Interviewer: The target is an NlpC/P60 family protein from Pseudonocardiaceae, with this sequence: MATPQKVETSARLGSPIRRSEIIERAESWLRPSVPYHTTKFHHNEFGIYRTDCSGYVSMAWGLPARRGGLDTLGLASVSEPIERDELRAGDVLLRTEGSRLIRHVAVFHEWTGEDRTAYWGFEQSGGAGTVHRMVTYPYGGLEHYLPRRYLNVIQY

The starting minibinder is: SKEDLLTPEQRKLYDKLEKLEKENEKLMKKNPAKGFDSESEIFAGMSDREWEIIEEIAKKLSS

Modelled complex:
Amino acid sequence: MATPQKVETSARLGSPIRRSEIIERAESWLRPSVPYHTTKFHHNEFGIYRTDCSGYVSMAWGLPARRGGLDTLGLASVSEPIERDELRAGDVLLRTEGSRLIRHVAVFHEWTGEDRTAYWGFEQSGGAGTVHRMVTYPYGGLEHYLPRRYLNVIQY
Amino acid sequence: SKEDLLTPEQRKLYDKLEKLEKENEKLMKKNPAKGFDSESEIFAGMSDREWEIIEEIAKKLSS
Repeated sequence: MATPQKVETSARLGSPIRRSEIIERAESWLRPSVPYHTTKFHHNEFGIYRTDCSGYVSMAWGLPARRGGLDTLGLASVSEPIERDELRAGDVLLRTEGSRLIRHVAVFHEWTGEDRTAYWGFEQSGGAGTVHRMVTYPYGGLEHYLPRRYLNVIQY
Repeated sequence: SKEDLLTPEQRKLYDKLEKLEKENEKLMKKNPAKGFDSESEIFAGMSDREWEIIEEIAKKLSS
């Protein structure tokens, strides 16, 4: 009998996805910016997903829309750790430690400069909704946020 | 308001979720957060039918 974690991981993956589509999806909630809500859903051409931080990343990664996407722990289960210098468009900075009030995730878009101290990120943020903004690495300087890569991103 | 288009069944779940939203807003106000991770705790115990109703509501309010 397969372990529950193995079966759940397989069922949680979406189709392979290009990094350019992840960014296209991330942009689709910006204009107009989708308001942040813990109990609401947004419907666009990419499906119906929750409007919290992990719902947005579930949408951007093209994960199954069932139950509005995965939470941050679920996002960890469909991704692998990477090194800071391996970050590319569509990877994330993910915090799973702590209560649901402090867990968060942002999509990496690109470094702002060659020193790699800040990046342009997409996120669904409490109070702000969908934003594309400069973020100090890894997320406001908080080392609890770790770089991770979706398991089914097309690596070209 | 598009909320007036909800069926009684849809309205019941919508109102339950709005109550939870208000409770969560209070928690977030006390603990300002960049994100709030909701799926595992807020939606715990929801049935497959309730998830179908959520999708129906989302489609109605988007169209």

Designer: All structures and outcomes discussed here are computed predictions, unverified by measurement.

Interviewer: Could E41F boost the binder's predicted affinity for the target?

Designer: No, it is predicted to reduce binding. The binder's Glu41, in helix 2, forms a salt bridge with the target's Arg100. Phenylalanine still lies against that arginine but cannot pair with its charge, which probably explains the loss. The starting design remains the current lead.

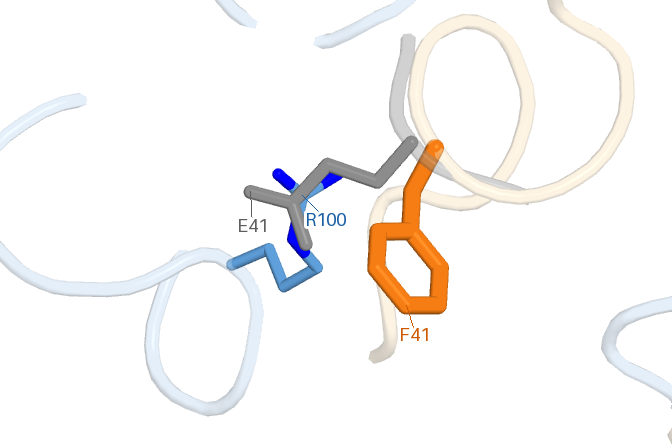
E41F beside the target's Arg100, with the old side chain gray, the new one orange and target residues blue. Here and below, any dashes link polar atoms that lie close in one sampled model; the description keeps to bonds found in a majority of the models.

Interviewer: Is E21D a favourable change?

Designer: It is predicted to be neutral, so it is not kept. In helix 1, the binder's Glu21 hydrogen-bonds to the target's Thr38 and Thr39. The shorter aspartate still bonds to Thr38 and trades the bond to Thr39 for one to the nearby His37, perhaps an even exchange.

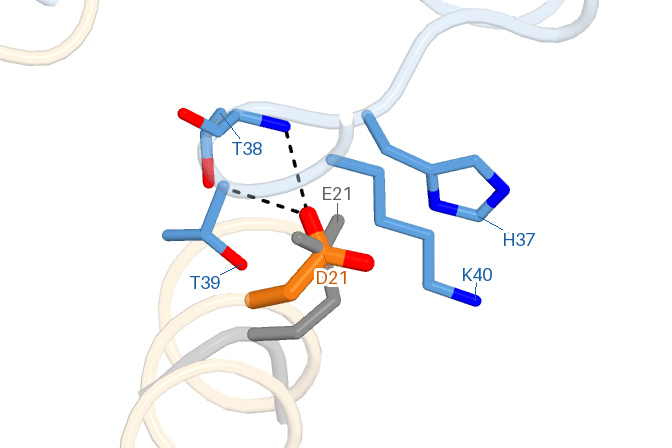
E21D with the target's His37, Thr38, Thr39 and Lys40.

Interviewer: How would L17R change engagement with the target?

Designer: It is expected to weaken engagement. Like leucine, arginine at this helix 1 position rests on the target's Thr39 and bonds to it through its backbone. Contacts shift elsewhere, with the binder's Glu39 leaving the target's Arg50 for Arg103, but nothing clearly explains the decline. Leucine stays.

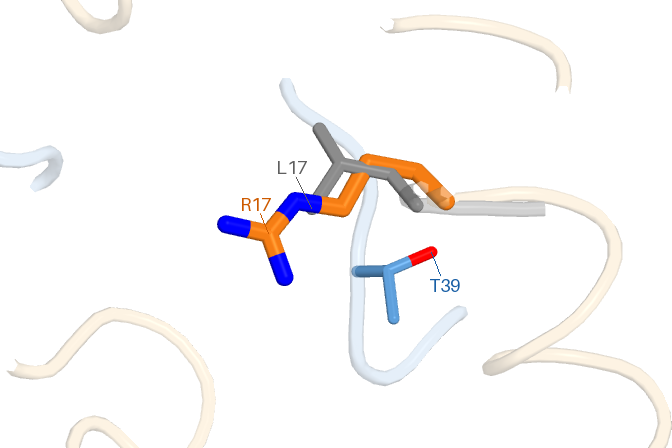
L17R beside the target's Thr39.

Interviewer: Could S38K boost predicted binding?

Designer: No, it is predicted to reduce binding sharply. The binder's Ser38, in the loop before helix 2, hydrogen-bonds to the target's Asp52 and the backbone of its Thr38. With lysine the binder cannot be placed reliably, so I can only suggest that a long, charged side chain fits poorly there. Serine stays.

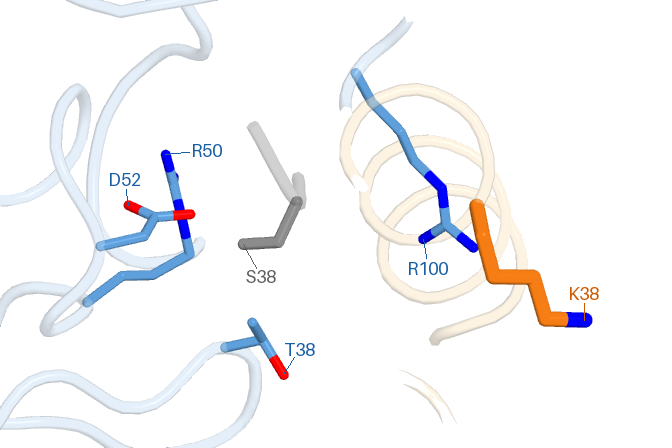
S38K laid onto the earlier design's pose, near the target's Thr38, Arg50, Asp52 and Arg100.

Interviewer: Would you call K34P favourable?

Designer: Yes, it is predicted to be favourable, and this mutant becomes the current lead. At this loop position, both residues lie against the target's His104 and Tyr139 and share a backbone hydrogen bond with its Gly126. Proline removes a positive charge near the target's Arg133 and may also stiffen the loop, either of which could help. The binder's Ala33 now also meets the target's Ile102.

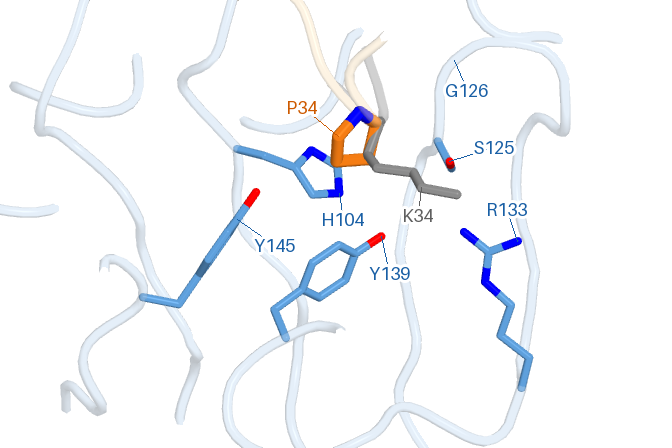
K34P with the target's His104, Gly126, Arg133 and Tyr139.

Interviewer: What does F36E do to engagement?

Designer: It is expected to weaken it greatly. The binder's Phe36, in the same loop, nestles against the target's Thr38, Arg100 and Leu101, whereas glutamate only grazes that area. The binder's adjacent Asp37 loses packing too. The ring presumably fills a space that a flexible acid cannot, and it is retained.

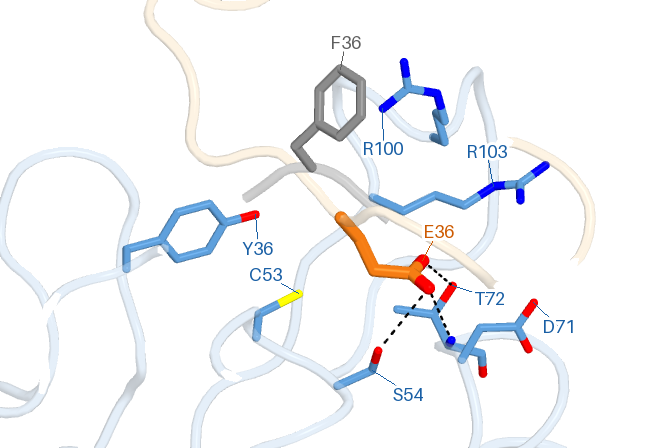
F36E near the target's Tyr36, Cys53, Arg100 and Arg103.

Interviewer: Could E21D boost predicted binding now that the binder has Pro34?

Designer: No, binding is expected to stay level. Aspartate again bonds to the target's His37 and Thr38 while letting go of Thr39. This polar patch seems to accept either acid, and the current lead keeps glutamate.

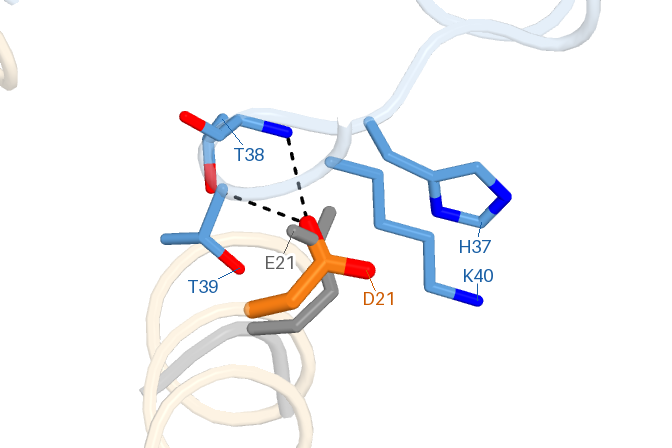
E21D beside the target's His37, Thr38, Thr39 and Lys40.

Interviewer: Is L17K favourable for binding?

Designer: No, it is predicted to be very unfavourable and is dropped. Lysine still touches the target's Thr39, but the binder's Glu18 loses its salt bridge to the target's Lys40, and the binder's Phe43 comes off the target's Phe41. Since arginine also fares poorly here, a long, positive side chain may be unwelcome.

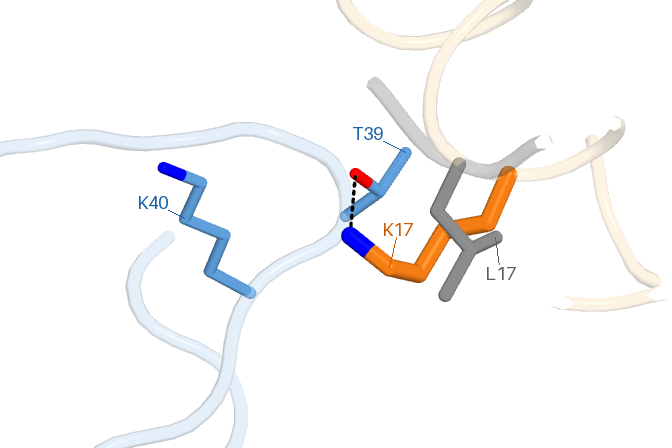
L17K with the target's Thr39 and Lys40.

Interviewer: How would E39G and W51I together change engagement?

Designer: They are predicted to strengthen it, and both enter the current lead. The binder's Glu39, at the start of helix 2, has no stable contact, while glycine makes a backbone hydrogen bond to the target's Asp52. Removing an acid near that aspartate could help. In helix 3, the binder's Trp51 touches the target's Phe41 and Arg67. The smaller isoleucine keeps only Arg67, and the binder's Glu55 now reaches Phe41. Neither change can be credited alone.

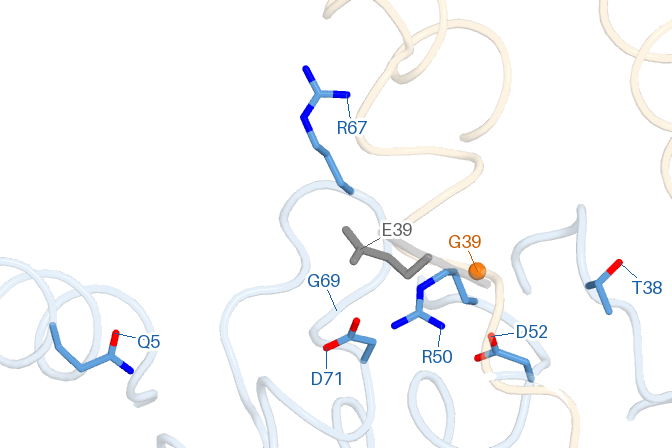
E39G among the target's Arg50, Asp52, Arg67 and Asp71.

Interviewer: Could P34K with I51W boost predicted binding?

Designer: No, restoring these starting residues is expected to reduce binding greatly, so neither is kept. Lysine again puts a positive charge near the target's Arg133. Tryptophan touches more of the target, yet the binder's Gly39 loses its bond to the target's Asp52. This fits the earlier preference for proline, though the share due to tryptophan is unclear.

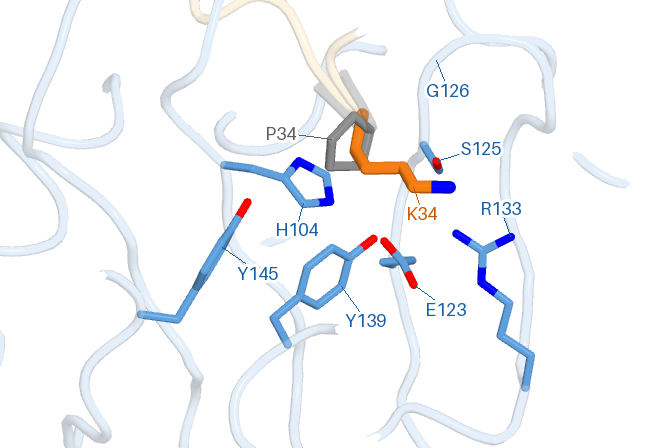
P34K with the target's His104, Ser125, Gly126, Arg133 and Tyr139.

Interviewer: Is the pair E18Q and S40K favourable?

Designer: It is neutral in the predictions and is not carried forward. Glutamine in helix 1 gives up the salt bridge to the target's Lys40. In helix 2, the new lysine stays against the target's Asp71 but loses serine's hydrogen bond and approaches the target's Arg12. Those bonds may be dispensable, unless the changes offset each other.

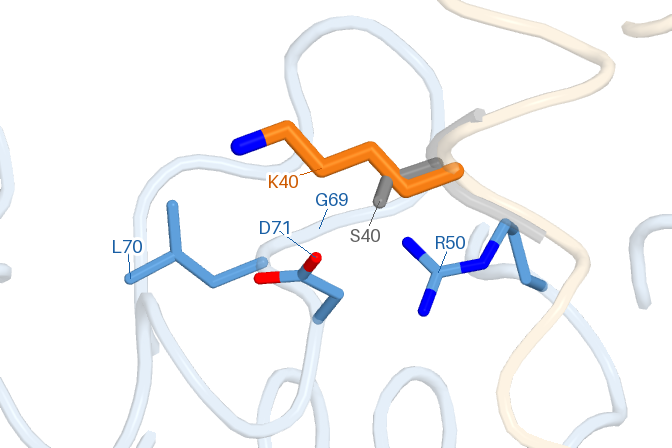
S40K near the target's Arg50, Gly69, Leu70 and Asp71.

Interviewer: How would S47T affect engagement?

Designer: It is expected to leave engagement unchanged. In the loop before helix 3, serine and threonine both merely brush the target's Arg67, so the extra methyl group seems to have little to act on. Serine stays.

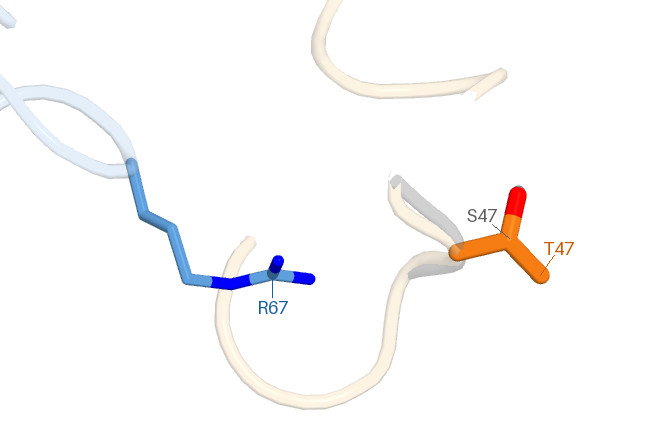
S47T beside the target's Arg67.

Interviewer: Could L17S with G35Q raise the computed affinity?

Designer: No, predicted affinity falls steeply, and both are dropped. Serine keeps the backbone bond to the target's Thr39 but loses leucine's packing. In the loop, where glycine makes little contact, glutamine bonds to the target's His104, Ser125 and Gly126, while the binder's Pro34 loses its hold on those same residues. Glutamine may displace its neighbour, but either change could be responsible.

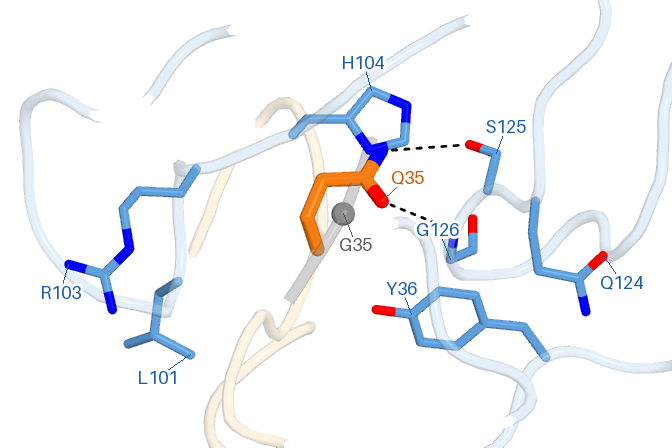
G35Q among the target's Tyr36, His104, Ser125 and Gly126.

Interviewer: Is E55D a favourable change?

Designer: No, it is modelled as strongly unfavourable. In helix 3, the binder's Glu55 lies across the target's Phe41 and Ile48. Aspartate instead bonds to the backbone of the target's Arg67, and the binder's Asp48 loses its salt bridge to that arginine. With the charge unchanged, glutamate's longer carbon chain probably matters, and it stays.

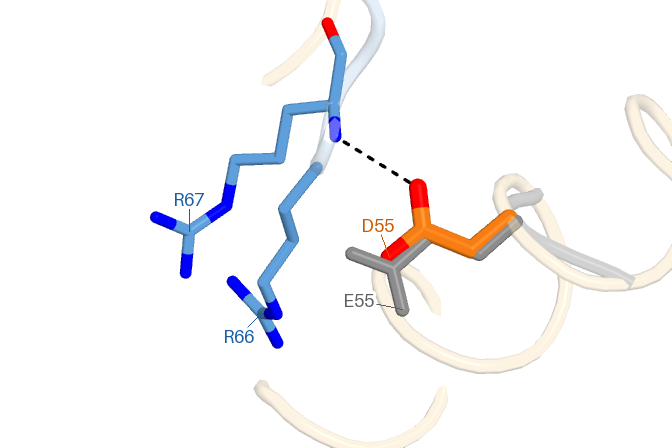
E55D near the target's Arg66 and Arg67, with the old binder laid onto the new pose.

Interviewer: What would A44T and D48R do to engagement?

Designer: They are predicted to weaken it greatly and are set aside. In helix 2, alanine and threonine alike hardly reach the target's Arg67. In helix 3, the binder's Asp48 forms a salt bridge with that residue, while its replacement finds no lasting partner. Charge reversal is a plausible cause, although this mutant does not isolate it.

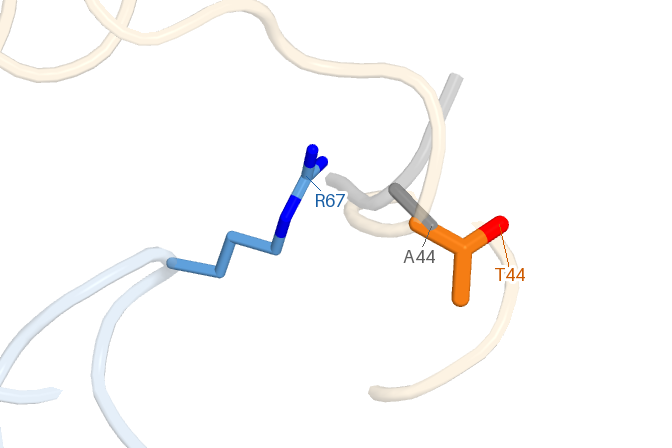
A44T beside the target's Arg67.

Interviewer: Could D37H boost predicted binding?

Designer: No, the modelled binding is weaker. The binder's loop residue Asp37 hydrogen-bonds to the target's Ser54 and Thr72 and to the backbone of its Arg100. Histidine gives these up, contacting the target's Tyr36 and Leu101 instead. The hydrogen bonds apparently outweigh any repulsion from the target's nearby Asp52 and Asp71, and aspartate remains.

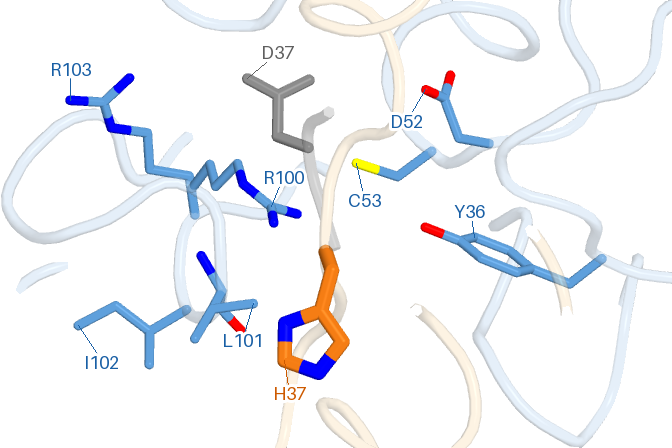
D37H among the target's Tyr36, Asp52, Arg100, Leu101 and Arg103.

Interviewer: Are S38Y and G39Y favourable together?

Designer: No, they are predicted to be unfavourable, and the current lead stands. Binder position 38 moves from the target's Arg100 to its Thr38 and Leu101. The binder's Tyr39 meets the target's Arg50, Arg67 and Asp71 but lacks glycine's bond to Asp52. The rings may crowd their neighbours, since the binder's Phe36 and Ser40 also lose contacts.

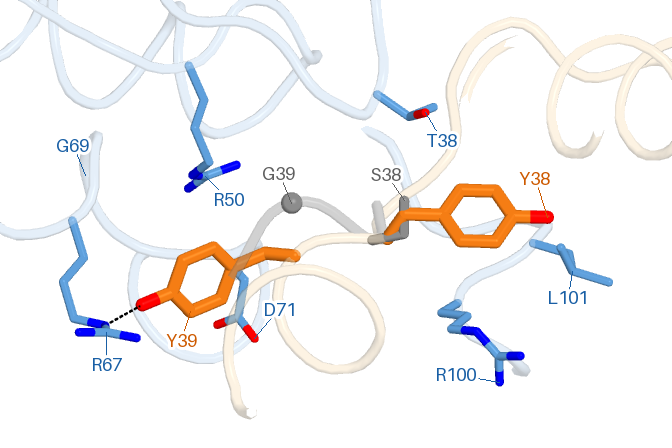
G39Y and S38Y with the target's Thr38, Arg50, Arg67, Asp71, Arg100 and Leu101.

Interviewer: Which design comes out best overall?

Designer: The one carrying K34P, E39G and W51I, which is predicted to bind far better than the start and has a confidently modelled interface: SKEDLLTPEQRKLYDKLEKLEKENEKLMKKNPAPGFDSGSEIFAGMSDREIEIIEEIAKKLSS

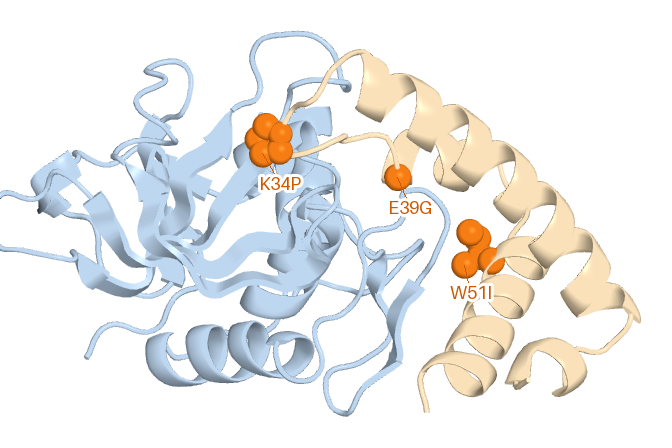
The final complex, with the target pale blue, the binder pale orange and side chains that differ from the start as orange spheres.

Interviewer: What does this target want from a binder?

Designer: The predictions favour a closely fitted binder loop, with Pro34 against the target's His104 and Tyr139, an aromatic Phe36 against its Arg100 and Leu101, and Asp37 bonding to its Ser54 and Thr72. Small residues look preferable at binder positions 35, 38 and 39, as does isoleucine at 51, though that evidence comes mostly from paired changes.

On the binder's helices, they favour leucine at 17 and either acid at 21, facing the target's Thr38 and Thr39 patch. They also favour acids at binder positions 41 and probably 48, pairing with the target's Arg100 and Arg67, and glutamate at 55, long enough to reach the target's Phe41 and Ile48.

They argue against positive side chains at binder positions 17, 34 and 38, an acid at 36, a shorter side chain at 55, and bulk that gains contacts at its neighbours' expense.